# Minibinder substitutions against the Paracoccus terminase small subunit

The target was the terminase small subunit from Paracoccus.

Target sequence: MSRKGKLVSRAELADVMGVTPPTVDRWVVRGCPVENKGGRGRAYQFNTAVVKEWLLEEERASLLSTADASETELLRRELSAKTELAELKLAREKREVAPVTELTRALSIAFAGVRSNMRTIADRVPRMIVGELDERRIKNVLRAEIDQALLVMSKDALVEEDDLEEEDEDE

Starting binder sequence: MDIKELLFEAFLEALPEIIEYFAEVFVKIYAKLSGSDDVEKNYKKFKEFFEKNGLGDELIDLLKDAVQ

Backbone model:
């Protein structure tokens, strides 16, 4: 069983401990151990095990000295943390919903385009190969038509997604 | 000689290119929405999305219907 902890940055420590980076800054002010002191341009590094032990000791000392005197402050900090977590969850949910909806719409349009173009090929090719008995030549005609349709669809994708502004030009 | 069979075979031979078309659409839109410029990561995201949603089977059905 390892109790050595890991060396992490300020942001990584905040993530591991379930707090904000400014909270980590407040810990440093209160005497939280750092593995290397910050210098000019040098970021703090923390050992997760050392920090955890320091936090437990701070909590233990607080409980022994004055248990109920700080209850209002703890409730404020808890409410603040819950508010921040709720805001992060909301922002994540908005990002997840918006991308899925837009991707689904774009892919539905792409599927309709493929369907339309392939049906056009299926309608046109019989007339192009009337009387042709050479299967290789028929396959070459089919491949050329398919390749051309794919090229056209790729050009439409490069023009950007709003198909409602452009005319329906499948050929 | 059955033209519908030859056409469907040609569609299936083009399947990799058709899938690449969907990948281009997906990657472009996903990059715009996510802010990621990493095309290879976005392409891996497309592959996961494509497989999880069974889009391969849907595309094959689409191509079969187009021949009818």
């Amino acid at each position: 069983m390892s109790r050595k902890g890991k060396l992490v940055s300020r942001a990584e420590l905040a993530d591991v401990m379930g707090v904000t980076p400014p909270t980590v800054d407040r810990w440093v002010v209160r005497g939280c151990p750092v593995e290397n002191k910050g210098g000019r341009g040098r970021a703090y590094q923390f050992n997760t095990a050392v920090v955890k032990e320091w936090l437990l000791e701070e909590e233990r000392a607080s409980l022994l000295s004055t248990a109920d005197a700080s209850e209002t402050e703890l409730l404020r900090r808890e409410l603040s943390a819950k508010t921040e977590l709720a805001e992060l969850k909301l922002a994540r949910e908005k990002r997840e919903v918006a991308p899925v909806t837009e991707l689904t719409r774009a892919l539905s349009i792409a599927f309709a385009g493929v369907r339309s173009n392939m049906r056009t090929i299926a309608d046109r090719v019989p007339r192009m190969i009337v009387g042709e008995l050479d299967e290789r030549r028929i396959k070459n005609v089919l491949r050329a038509e398919i390749d051309q349709a794919l090229l056209v669809m790729s050009k439409d994708a490069l023009v950007e997604e709003d198909d409602l502004e452009e005319e329906d030009e499948d050929e | 000689m059955d033209i519908k069979e030859l056409l469907f075979e040609a569609f299936l031979e083009a399947l990799p290119e058709i899938i690449e078309y969907f990948a281009e659409v997906f990657v472009k839109i996903y990059a715009k929405l996510s802010g990621s410029d990493d095309v290879e990561k976005n392409y891996k995201k497309f592959k996961e999305f494509f497989e999880k949603n069974g889009l391969g089977d849907e595309l094959i059905d689409l191509l079969k219907d187009a021949v009818q």

All structures and outcomes below were computed, and none has been tested by experiment.

## Helices 1 and 3 along the nonpolar face

Round 1 made the substitution Y21Q in the starting design and gave a predicted loss. In helix 1 of the binder, Y21 had rested against target A110, V114, M153 and S154, whereas the glutamine variant could not be placed reliably. A flexible, polar amide was probably a poor replacement for a broad ring on this mostly nonpolar patch.

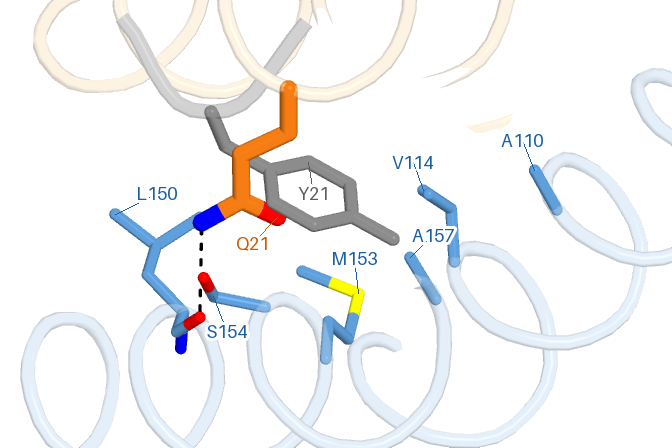
Y21Q is shown with the old side chain in gray, the new one in orange, and target residues including A110, V114, M153 and S154 in blue. Here and below, any dashes link polar atoms that lie close in one sampled model; the description keeps to bonds found in a majority of the models.

In round 2, L63M was disfavored by the calculation. Binder L63, in helix 3, had lain against target M118, and with methionine there the binding arrangement became uncertain. Both side chains are hydrophobic, so the branched shape of leucine may have mattered. The starting design remained the running best.

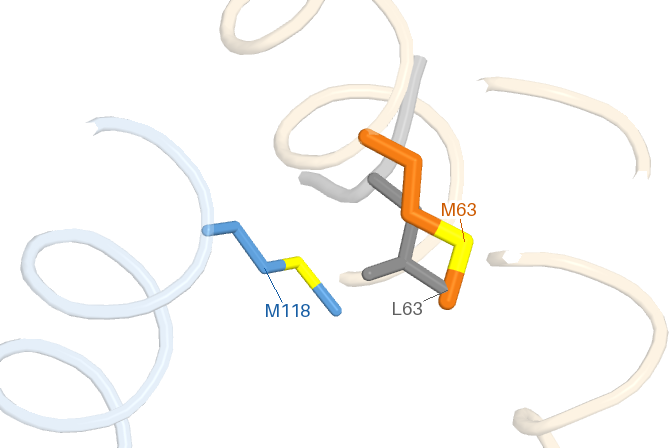
L63M is shown beside target M118.

Round 3 tested Y21N, and the predicted loss was large. No dependable complex emerged to replace the one in which the tyrosine covered target A110, V114, M153 and S154. Asparagine is polar like glutamine but shorter, so both results were consistent with a need for nonpolar bulk at binder position 21.

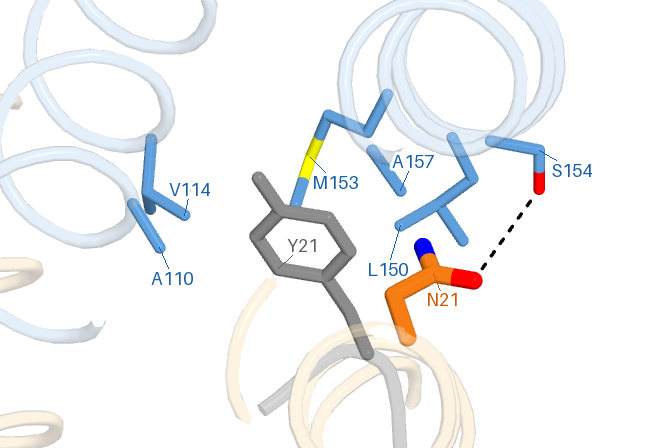
Y21N is shown among target A110, V114, L150, M153, S154 and A157.

L59F, in round 4, left the prediction essentially unchanged and was not kept. Either side chain at this helix 3 position met target F111. Nearby packing shifted: binder F22 exchanged target V114 for L107, binder I18 picked up V114, and binder Y21 lost A110. The site appeared to accommodate a ring without benefiting from it.

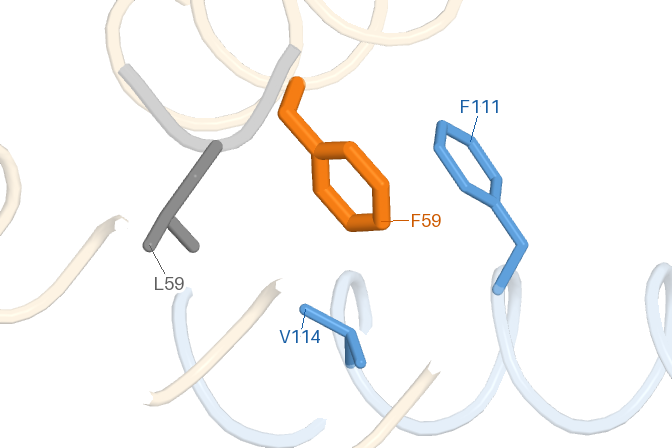
L59F is shown with target F111 and V114.

Round 5 combined L7R and E17L in helix 1, a pair that was strongly disfavored. Binder L7 had sat against target A122 and L142, while binder E17 had only grazed target L150. The variant had no reliable placement. Putting a charge into the nonpolar site of L7 was a plausible cause, but the effects of the two substitutions could not be separated.

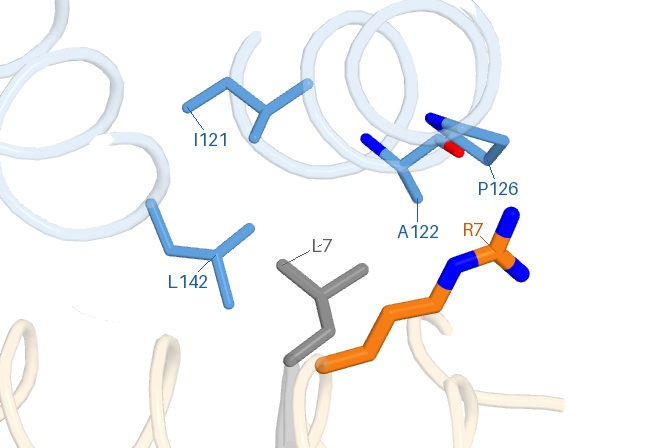
L7R is shown near target I121, A122, P126 and L142, with the variant overlaid on the earlier design's pose.

## Around target R143, M118 and F111

Round 6 introduced A10E, which gave a predicted gain and became the running best. In helix 1, the alanine had reached only target L142. Glutamate kept that contact, extended along target K139 and formed a salt bridge with target R143. It probably suited the site because its carbon stem could lie against the leucine while its carboxylate faced basic neighbors.

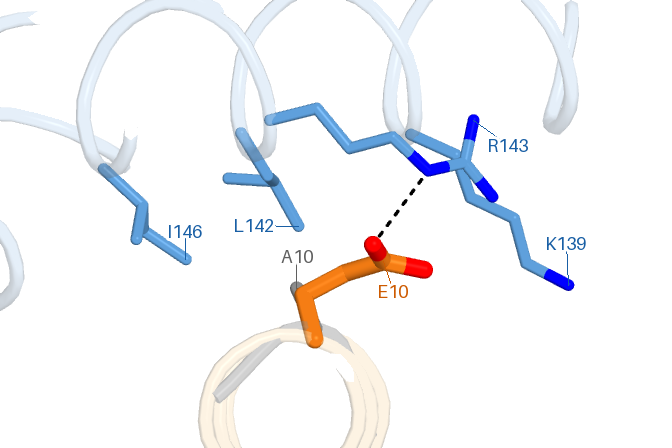
A10E is shown with target K139, L142, R143 and I146.

A large predicted loss followed A66L in round 7. Binder A66, near the end of helix 3, had fitted against target M118, and the leucine variant gave no trustworthy complex. The helices may have approached too closely here to admit a bulkier side chain. The A10E design remained the running best.

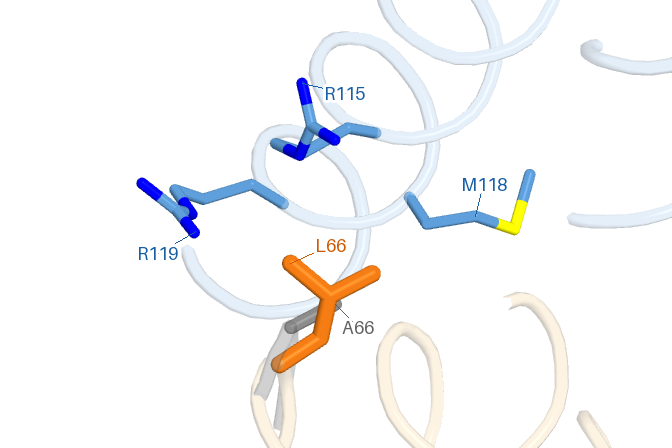
A66L is shown near target R115, M118 and R119, with the variant overlaid on the earlier design's pose.

In round 8, the calculation favored F11Y, which joined A10E in the running best. The ring at this helix 1 position lay against target M118 and I146 both before and after, and the new hydroxyl formed a hydrogen bond to the backbone of M118. The gain probably came from adding a polar anchor without giving up the aromatic packing.

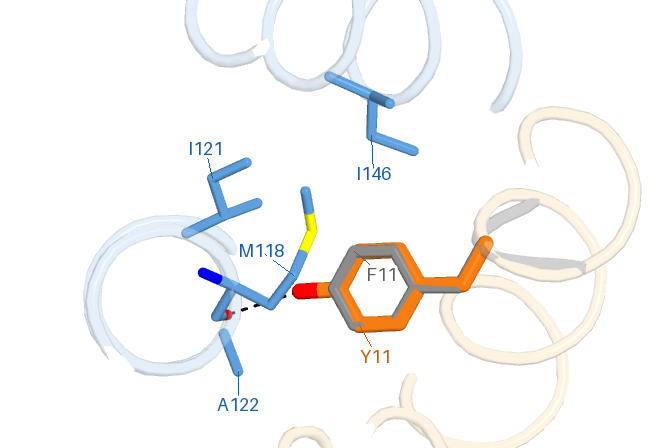
F11Y is shown among target M118, I121, A122 and I146.

Round 9 paired F26I with L62R and produced a large predicted loss. In helix 1, binder F26 had contacted target L103, and isoleucine reached A106 and L107 as well. In helix 3, binder L62 had spanned target F111, V114 and R115, but arginine retained only F111. Binder V25, I29 and L33 also lost contacts, while others formed elsewhere. Reduced packing at position 62 and a positive charge near target R115 could have explained the result, although neither substitution was tested alone.

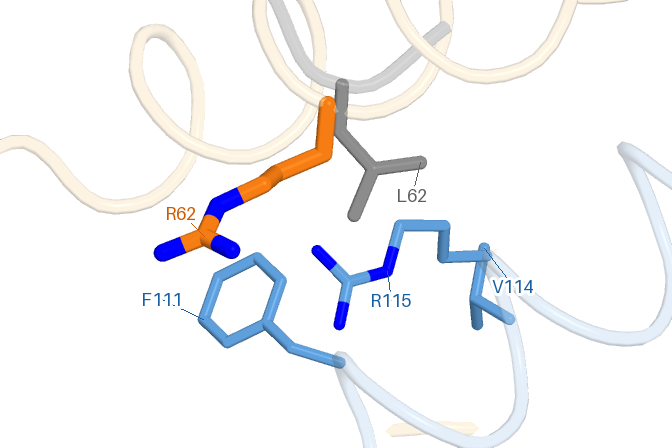
L62R is shown with target F111, V114 and R115.

## Along helix 1

K28N made no appreciable difference to the prediction in round 10 and was not carried forward. Binder K28 had formed a salt bridge with E161 in the target's acidic tail, whereas asparagine held no lasting contact. The bridge may have been too exposed to contribute much, or its loss may have been offset as binder E17 and V25 settled against target L150 and A106, respectively.

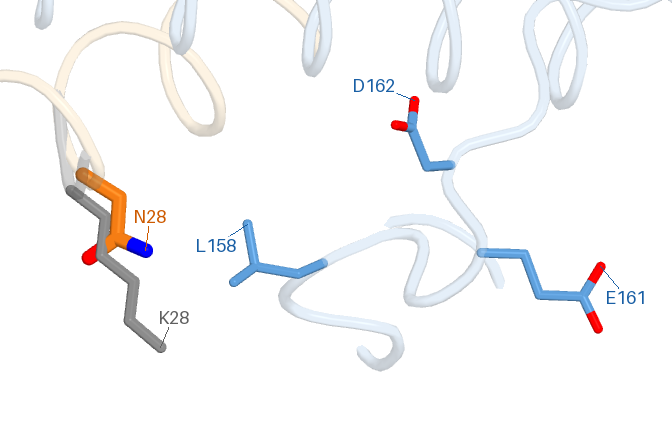
K28N is shown near target L158, E161 and D162.

Round 11 applied L6I and Y11E together, and the calculation strongly disfavored them. Binder L6 had nestled among target E135, I138, K139 and L142, and binder Y11 had supplied ring packing and the hydrogen bond to target M118. The variant's position on the target was uncertain. Replacing the ring with a charge between target M118 and I146 seemed the harsher change, but the altered branching at position 6 could also have contributed.

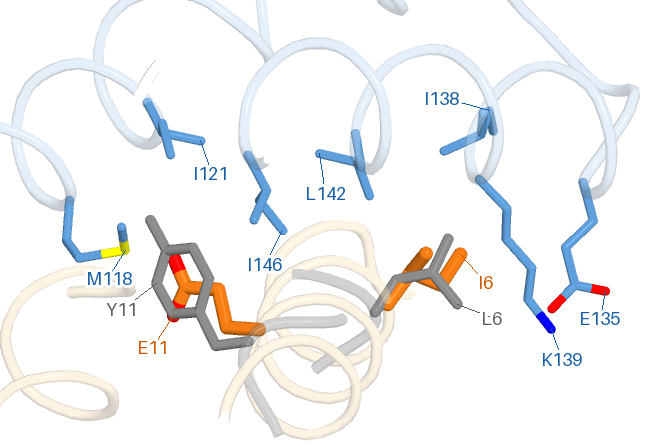
L6I and Y11E are shown with target residues including M118, E135, I138, L142 and I146.

For E10V, in round 12, the outcome was a predicted loss. Valine contacted target K139, L142 and R143 but could not preserve the glutamate's salt bridge to R143. Binder E13 paired with R143 instead, and binder E9 paired with K139 while also approaching the like charge of target E135. These rearrangements did not make up the difference. Because glutamate had outperformed both alanine and valine, its charge probably mattered at this position, and the running best retained it.

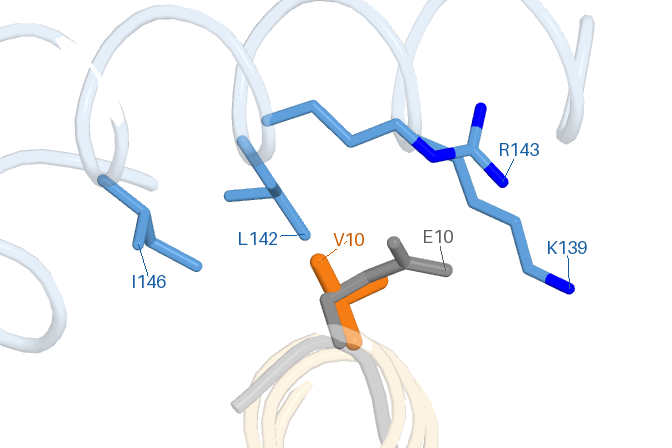
E10V is shown with target K139, L142, R143 and I146.

Round 13 tested L33S, which was neutral in the calculation and was not adopted. At the far end of helix 1, binder L33 had leaned on target P99 and E102, while serine only brushed target R95. Small shifts elsewhere included binder L7 meeting target I121 and binder V25 meeting target A106. The leucine's packing at this edge of the interface appeared dispensable.

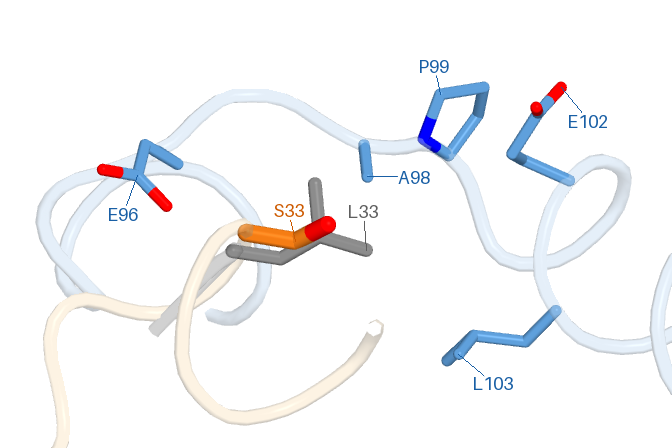
L33S is shown near target E96, A98, P99, E102 and L103.

The calculation disfavored L6Y in round 14. Tyrosine formed a hydrogen bond with target E135 and stayed against K139, but it gave up the leucine's contacts with target I138 and L142. Binder E10 also lost touch with K139. Unlike F11Y, this substitution obtained a hydrogen bond at the expense of nonpolar packing, which probably explained why it fell behind the running best.

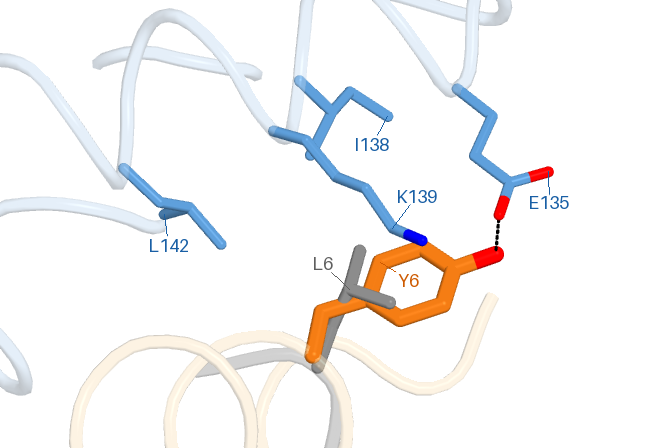
L6Y is shown among target E135, I138, K139 and L142.

With E17Y in round 15, the prediction stayed about level, and the running best was unchanged. Like the glutamate, the tyrosine only skimmed target L150, although binder V25 gained a contact with target A106. The larger ring apparently found little additional surface to cover.

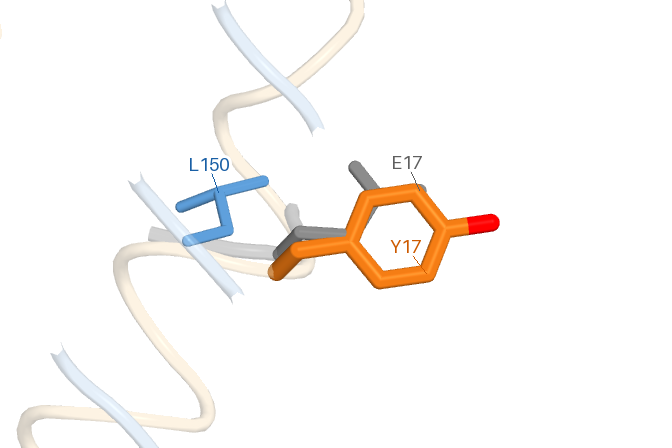
E17Y is shown beside target L150.

Round 16 combined E24M and S34T for a predicted gain, and both entered the running best. Binder E24 had made only glancing contact with target S154, whereas methionine lay against target L158. Neither serine nor threonine at binder position 34 contacted the target consistently. Elsewhere, binder E17 gained packing with target L150 and binder V25 lost target L107. A flexible nonpolar side chain reaching L158 offered a plausible explanation, but the gain could be credited only to the pair.

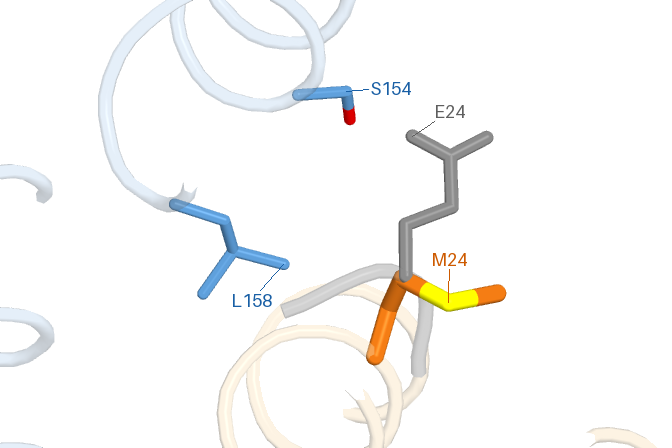
E24M is shown with target S154 and L158.

## The interface as a whole

The best design overall carried A10E, F11Y, E24M and S34T. It showed a large predicted gain over the starting design, and its interface was modelled with confidence.

Final binder sequence: MDIKELLFEEYLEALPEIIEYFAMVFVKIYAKLTGSDDVEKNYKKFKEFFEKNGLGDELIDLLKDAVQ

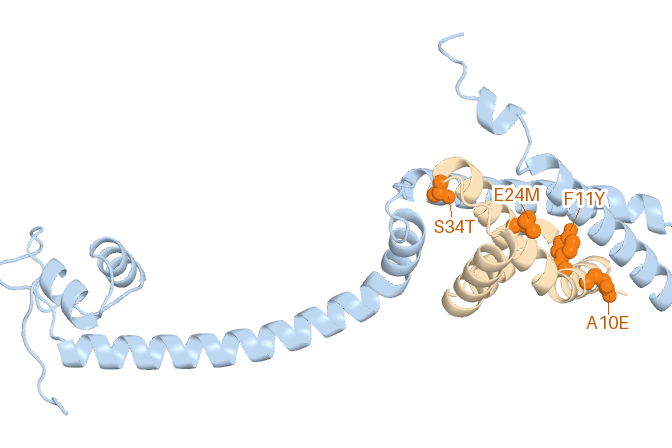
The final complex is shown with the target in pale blue, the binder in pale orange, and the side chains that differ from the start as orange spheres.

The predictions favored a binder that covered the target's long nonpolar face with well-fitted hydrophobic side chains. At the center, binder Y21 lay against target A110, V114, M153 and A157, and binder F22 against L107, A110, F111 and V114. Binder F26 and I29 continued this coverage to target L103, and binder L6 and L7 lay toward the other end, by target E135 and L142. From helix 3, the leucines at binder positions 59, 62 and 63 and the small A66 covered target F111 through M118. Position 59 also tolerated phenylalanine.

Polar groups were favored where they added to existing packing: an acidic side chain at binder position 10 facing target R143, and a tyrosine at position 11 reaching the backbone of target M118. Methionine at binder position 24 beside target L158 was favored in combination with T34. The substitutions tested alone at binder positions 17, 28 and 33 made little predicted difference.

The predictions argued against polar amides at binder position 21, methionine at 63, leucine in place of the small residue at 66, valine in place of the acid at 10, and a tyrosine at 6 that traded packing for a hydrogen bond. Charges at the nonpolar sites of binder positions 7, 11 and 62 also looked best avoided, though each was tested only alongside another substitution.